Designing a minibinder against a Marivita BPSL0067 family protein

The target is a BPSL0067 family protein from Marivita sp., possibly a single domain of it.

Target sequence: MPMPGDLFAPHLMICFGVDVDLPGAVSADNKIEFRAPLKGIAKYAGRSLGLGKLKGECATGVQSALWLNGAKIGGTRNWKPGRKVKGNDVSPGTAIASFRDGVYQNDHAAIFVKQDADGITVYDQYNKPPKPWGVRVLKFGTKRKNDYSNDGEFFYTIVLN

The binder is a helical miniprotein of 80 residues.

Starting sequence: SYEEAFAKLSPEEKLAVFDELGDIKEEADEKGMNREEYIKAYLAAINNPKKYPTLSKFLKKLSPKQRKKFATDFHDVFHQ

A model of the two together, with the target as the first chain:
């Protein structure tokens, strides 16, 4: 819930520092989604996250932001599509990505903030041109066909089997 | 657990630990290290506090088993 928008649940807000795993939400298929509180995600805005050659790339930005906040999403080869983002009640701080025919093909990944009729507000980053970790809107229905990196219609929550 | 200890760090300390791990990884990448060598390289930071001040300080708070689990988990998340 955005309001008390920076409070999702007393348990999550209270337990950030000690003895609390940042739990993934179980999808309808009993698959685990990966999530961290938006306040923790936002603290790294303006930086290019990631390591070495991958610094600034979209997927490693998600992996890094989650890891810095106690969530270990793992390698992209294991990523599967969970729930479609558009039209579903995705919790703020949830990792999302675009998929082609059920396969993550390195198009884009981000952290969900909120959505409305026009698009999905996310935290993301990318390198070409450089855009550090920060807020962006993935509009629904961009002009380009199959615009997997920018069109919010292609985004699903990330799960592992 | 190392997760509990890490969670107690400030955001600035967490990022410094992360960046210092990244510096080690970059060197290890250039040398073509295997998985065991990467993990040993991360652990060796405890012996180099001038180069890795925040990571070494954090590792000193952990038991040897916790250090190994921390380094292994970091590698497994970010090498793939």
């Amino acid at each position: 819930m955005p309001m008390p928008g920076d409070l999702f649940a007393p348990h999550l807000m209270i337990c950030f520092g000690v003895d609390v795993d940042l739990p993934g939400a179980v999808s309808a298929d009993n698959k685990i989604e990966f999530r961290a509180p938006l306040k923790g995600i936002a603290k790294y805005a303006g930086r290019s996250l990631g390591l070495g050659k991958l610094k600034g790339e979209c997927a490693t930005g998600v992996q890094s932001a989650l890891w810095l906040n106690g969530a270990k999403i793992g390698g992209t080869r294991n990523w599967k599509p969970g729930r479609k983002v558009k039209g579903n009640d995705v919790s703020p701080g949830t990792a999302i990505a675009s998929f082609r025919d059920g396969v993550y093909q390195n198009d884009h990944a981000a952290i969900f903030v909120k959505q409305d009729a026009d698009g999905i507000t996310v935290y993301d980053q990318y390198n070409k041109p450089p855009k550090p970790w920060g807020v962006r809107v993935l509009k629904f229905g961009t002009k380009r066909k199959n615009d997997y990196s920018n069109d919010g219609e292609f985004f699903y929550t990330i799960v592992l089997n | 657990s190392y997760e509990e200890a890490f969670a107690k760090l400030s955001p600035e300390e967490k990022l410094a630990v992360f960046d210092e791990l990244g510096d080690i990884k970059e060197e290890a990448d250039e040398k073509g290290m295997n998985r065991e060598e990467y993990i040993k390289a991360y652990l060796a930071a405890i012996n180099n506090p001038k180069k890795y001040p925040t990571l070494s300080k954090f590792l000193k708070k952990l038991s040897p088993k916790q250090r190994k689990k921390f380094a292994t988990d970091f590698h497994d998340v970010f090498h793939q």

The target's site includes a helix carrying Gln63, Ser64, Trp67 and Leu68, flanked by loops bearing Arg47, Gly50 and Leu51 on one side and Lys72 on the other. Nothing here is measured in a laboratory: every structure and outcome comes from computer prediction. Each variant is built on the best design so far, called the reference, and compared with it.

Is predicted binding worse or better with K25R/D73P/Q80F? Worse. Binder position 25 still only grazes target Leu51, while Pro73 loses the aspartate's contact with target Lys72. At the binder's tail, Phe80 trades a backbone hydrogen bond to target Arg77 for packing against Leu54, Thr60 and Gln63, and the binder shifts. Proline may strain the fifth helix, but no single replacement can be blamed.

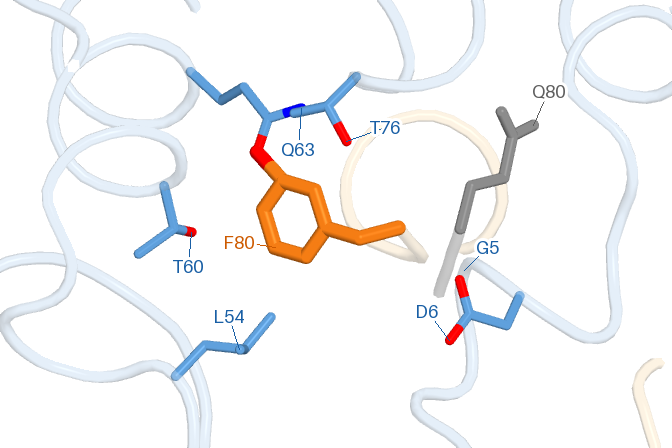
Q80F near target Leu54, Thr60 and Gln63, with the old side chain gray, the new one orange and target residues blue. These views use one predicted model apiece and draw its polar contacts as dashes; the description keeps to bonds found in a majority of the models.

What's the likely effect of F18Y? Likely a gain in binding. This ring in the binder's second helix keeps its packing against target Gly50, Leu51, Ser64, Trp67 and Leu68, and now hydrogen-bonds to Ser64 and the Gly50 backbone. The hydroxyl seems to find polar partners without sacrificing nonpolar contact. Binder Asp19 also gains a salt bridge to target Arg47. This variant becomes the reference.

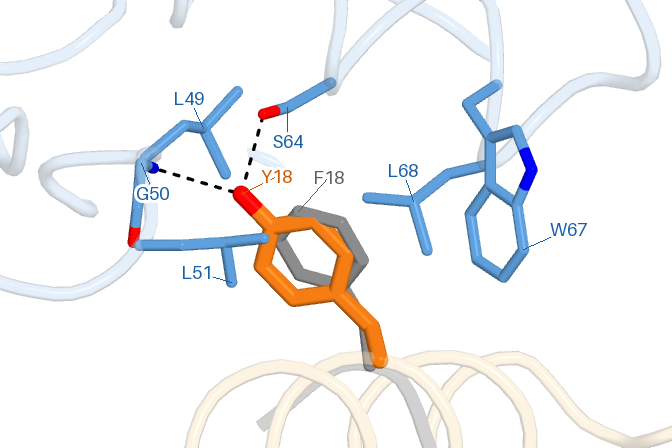
F18Y among target Gly50, Leu51, Ser64, Trp67 and Leu68.

Does F78L leave the binder binding better or worse than the reference? Worse, by prediction. Phe78, in the binder's fifth helix, rests against target Leu51, Gln63, Ser64 and Trp67. Leucine reaches only the first two, suggesting that it underfills the space. The bridge to target Arg47 also disappears.

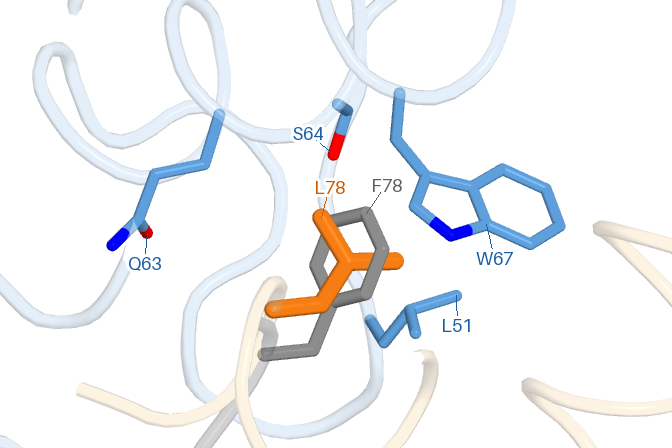
F78L beside target Leu51, Gln63, Ser64 and Trp67.

Would E3Q be a step backward? Yes, modelled binding worsens. Glu3, in the binder's first helix, forms a salt bridge with target Lys72. Glutamine has a similar shape but makes no lasting contact, which points to the charge as the useful feature.

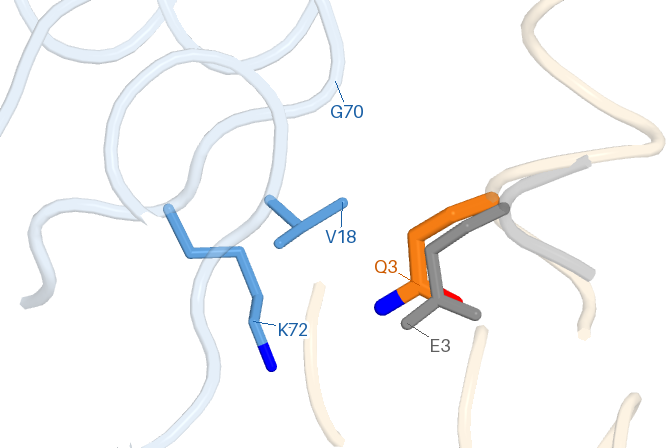
E3Q near target Gly70 and Lys72.

Is computed binding worse or better with F78M? Worse. The binder's methionine retains target Leu51, Gln63 and Trp67 but misses Ser64. A flexible chain is probably a poor substitute for a broad, rigid ring here.

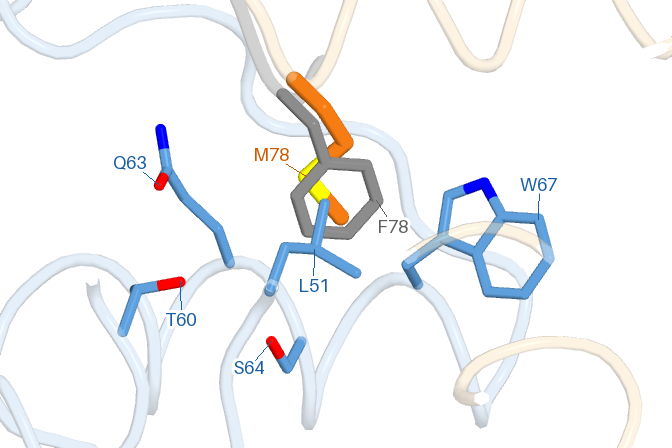
F78M among target Leu51, Gln63, Ser64 and Trp67.

What's the likely effect of Y2I? Likely a loss in binding. In the reference, binder Tyr2 only brushes target Lys72, and isoleucine has no consistent partner. The bridge from binder Asp19 to target Arg47 also goes, but the local contacts explain little.

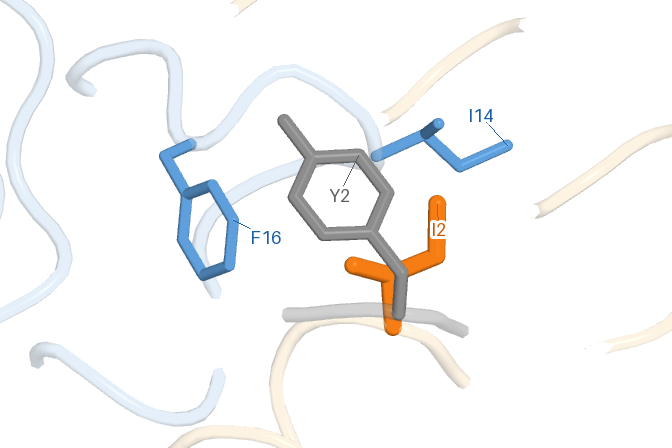
Y2I with target Ile14 and Phe16.

Does F78Y leave binding better or worse? Far worse, in the prediction. Binder Tyr78 hydrogen-bonds to target Ser64, but of the old packing only Leu51 remains. The binder moves, and its Leu21 and Val77 both lose target Trp67. The same added hydroxyl that suits position 18 apparently cannot fit here without displacing the ring.

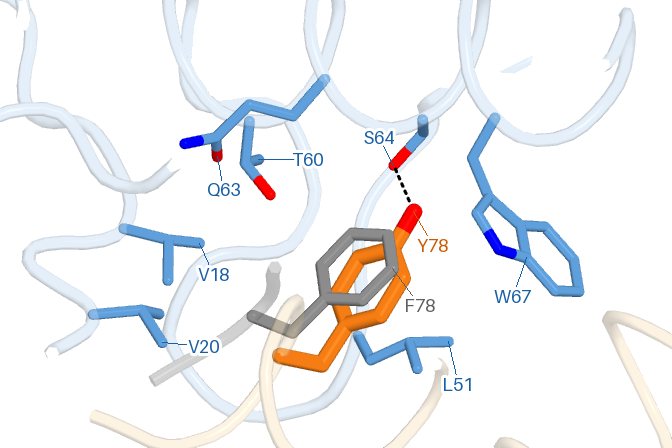
F78Y with target Leu51, Gln63, Ser64 and Trp67.

Would F70Q/D73Y/F78I be a step backward? Yes, predicted binding falls sharply. In the binder's fifth helix, Gln70 nearly loses the phenylalanine's hold on target Trp67, while Tyr73 adds Trp67 to its Lys72 contact. Binder Ile78 keeps target Leu51 and Trp67 and gains a backbone hydrogen bond to Thr60, but leaves Gln63 and Ser64. The binder shifts and its Glu3 salt bridge breaks. Removing two rings plausibly hurts, though their separate effects are unknown.

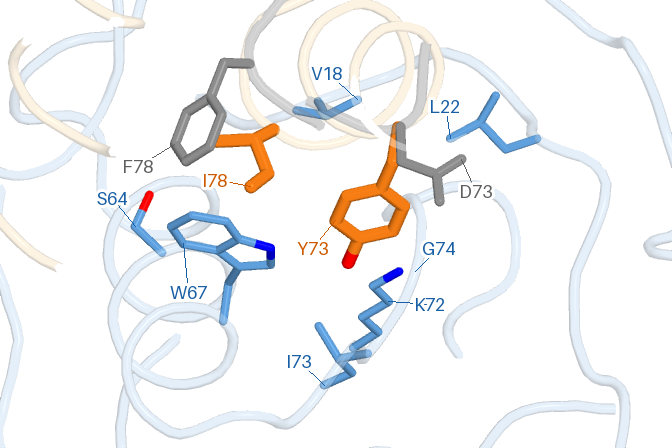
F78I and D73Y with target Ser64, Trp67 and Lys72.

Is modelled binding worse or better with L21F/F70Y/V77L? Much worse. All three binder positions touch target Trp67 in the reference. Phe21 loses it, Tyr70 keeps it, and Leu77 keeps it while exchanging target Lys72 for Gly74. Larger side chains may crowd one another around the tryptophan, but the culprit is not isolated.

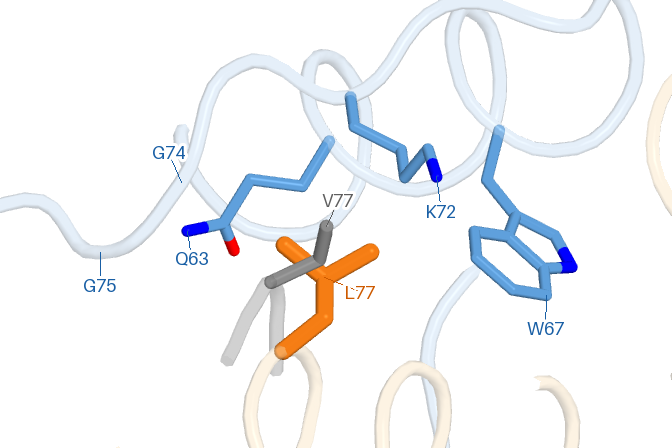
V77L near target Trp67, Lys72 and Gly74.

What's the likely effect of K14D? Likely a large loss in binding. Lys14, in the binder's second helix, only skims target Tyr44 and Leu68. Aspartate packs against both, hydrogen-bonds to Tyr44 and forms a salt bridge with target Lys43. Yet the binder shifts, breaking the links from its Glu3 to target Lys72 and its Tyr18 to target Gly50. An attractive local pairing seems to cost more useful contacts elsewhere.

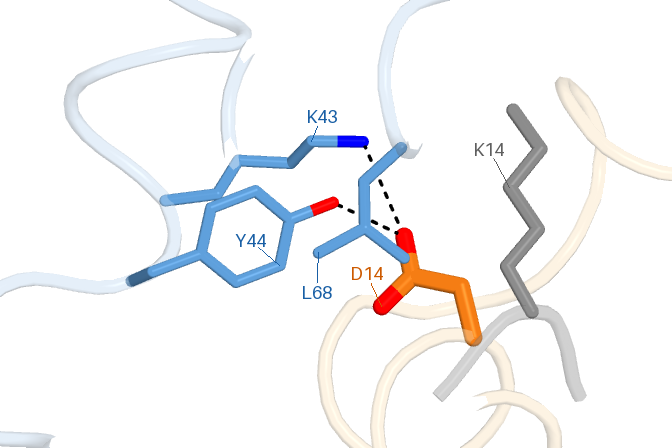
K14D beside target Lys43, Tyr44 and Leu68.

Does E3A leave binding better or worse than the reference? It is predicted to be worse. Like glutamine, alanine at this binder position gives up the salt bridge to target Lys72 and offers no contact in return, strengthening the case for a negative charge.

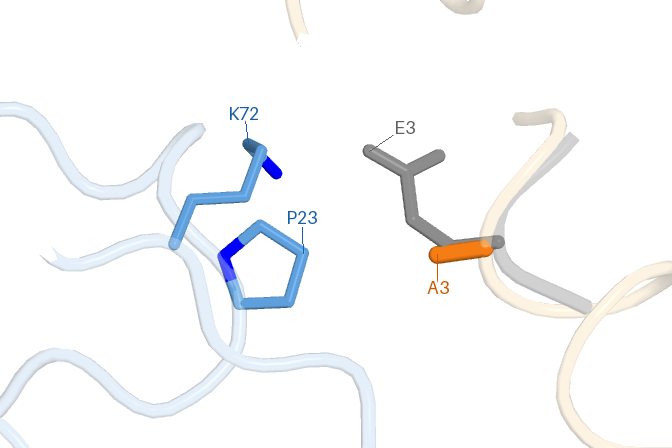
E3A with target Pro23 and Lys72.

Would Y18H/E20Q/F74P be a step backward? No, the prediction is more like standing still. Binder His18 keeps the ring's packing and the hydrogen bond to target Ser64, but not the one to Gly50. Binder position 20 stays clear of the target, and Pro74 hardly reaches target Leu51, where phenylalanine engaged both Leu51 and Trp67. New contacts from binder Lys25 to target Leu51 and binder Asp29 to target Lys53 may compensate. The reference stays.

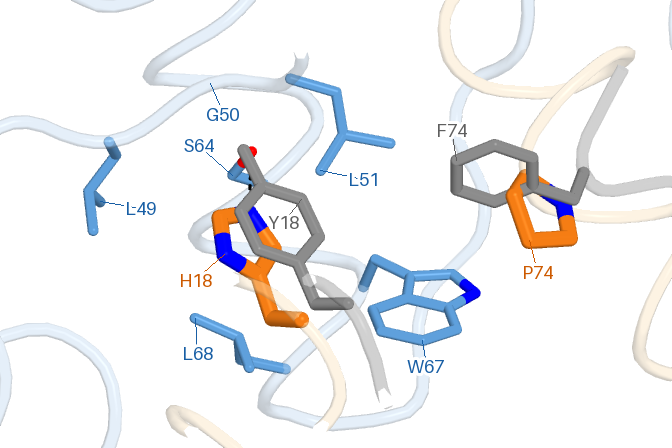
Y18H and F74P with target Gly50, Leu51, Ser64 and Trp67.

Is predicted binding worse or better with F6I? Better. Phe6, in the binder's first helix, lies against target Trp67 and Leu68, whereas isoleucine only grazes Trp67, so local packing does not explain the gain. Perhaps the smaller residue lets the second helix settle: binder Lys14, Lys25 and Asp29 now engage target Leu68, Leu51 and Lys53, respectively, although some other contacts lapse. This variant, carrying F6I/F18Y, becomes the reference.

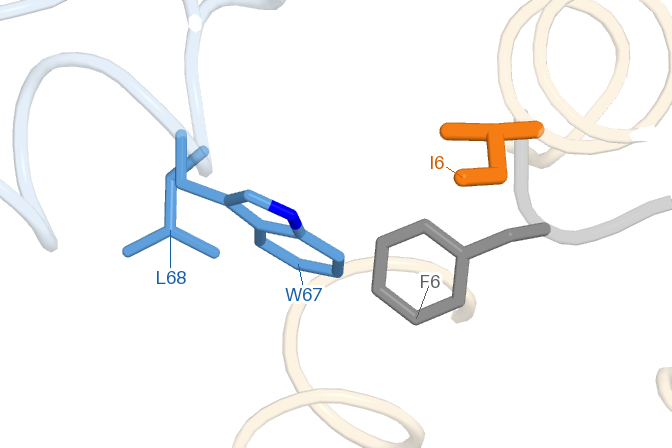
F6I beside target Trp67 and Leu68.

What's the likely effect of Y18H alone? Likely a loss in binding. The binder's histidine again packs in place and bonds to target Ser64, but lacks the hydrogen bond to the Gly50 backbone. The links to target Arg47 and Lys53 also break. Tyrosine's longer reach probably matters, and the earlier neutral result may reflect the accompanying replacements or the different reference.

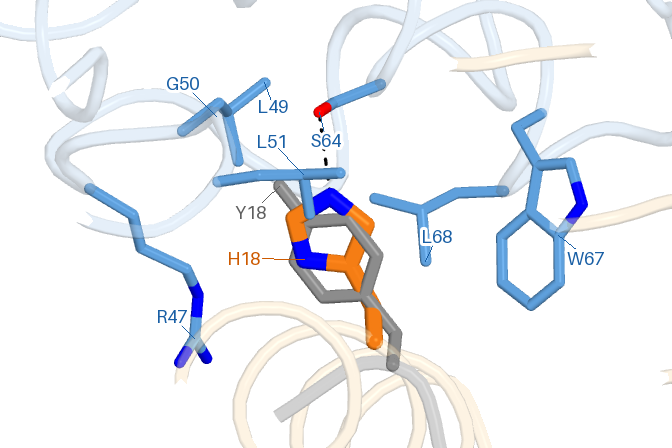
Y18H among target Gly50, Leu51, Ser64, Trp67 and Leu68.

Does E12D/V77Q/Q80N leave binding better or worse? Better, as modelled. Binder position 12 stays off the interface. Binder Gln77 keeps valine's contacts with target Gln63 and Lys72, adds packing on Trp67, and hydrogen-bonds to the backbone of Ile73 and Gly74. Binder Asn80 gives up target Leu54, keeps the bond to Gln63, and packs against Thr76 while bonding to its backbone. Binder Lys14 also gains hydrogen bonds to the backbone of target Trp67 and Leu68. Amides suit exposed backbone, which may explain the gain, but the three replacements share the credit. All are carried forward.

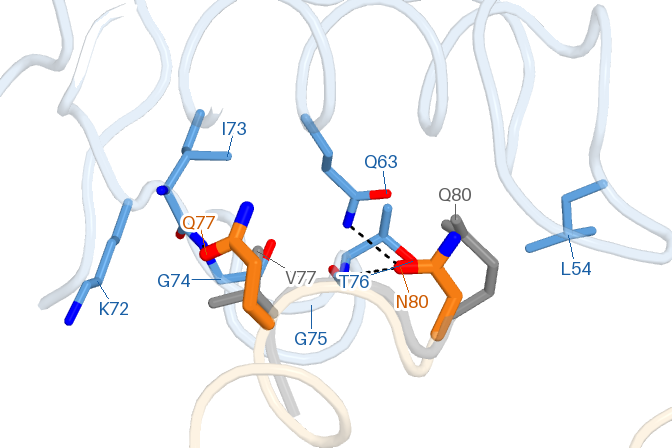
Q80N and V77Q near target Gln63, Ile73, Gly74 and Thr76.

The best design overall is therefore F6I/E12D/F18Y/V77Q/Q80N. It is predicted to bind far better than the start, with a confidently modelled interface.

Final sequence: SYEEAIAKLSPDEKLAVYDELGDIKEEADEKGMNREEYIKAYLAAINNPKKYPTLSKFLKKLSPKQRKKFATDFHDQFHN

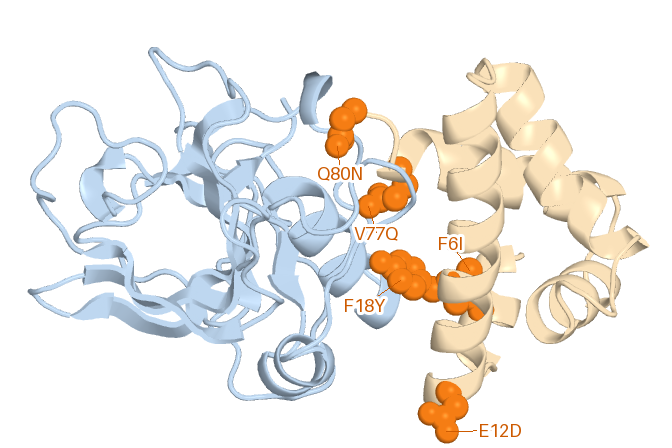
The final complex, with the target pale blue, the binder pale orange and side chains that differ from the start as orange spheres.

So what does this target want? The predictions favor an aromatic core against its Leu51, Ser64 and Trp67. On the binder, that means tyrosine at 18, reaching both target Ser64 and the Gly50 backbone, and phenylalanine at 78, with Phe70 and Phe74 adding packing. Around this core, they favor Glu3 opposite target Lys72, Tyr2 and Lys14 retained, and isoleucine over phenylalanine at 6. Binder Asp19 pairs with target Arg47, and amides at 77 and 80 bond to the target's loop backbone, though none of these is tested alone.

The predictions argue against neutralizing binder position 3, placing aspartate at 14, putting leucine, methionine or tyrosine at 78, and enlarging several residues around target Trp67 together. A new hydrogen bond or salt bridge appears to help when the core stays in place, and can be a poor trade when the binder moves.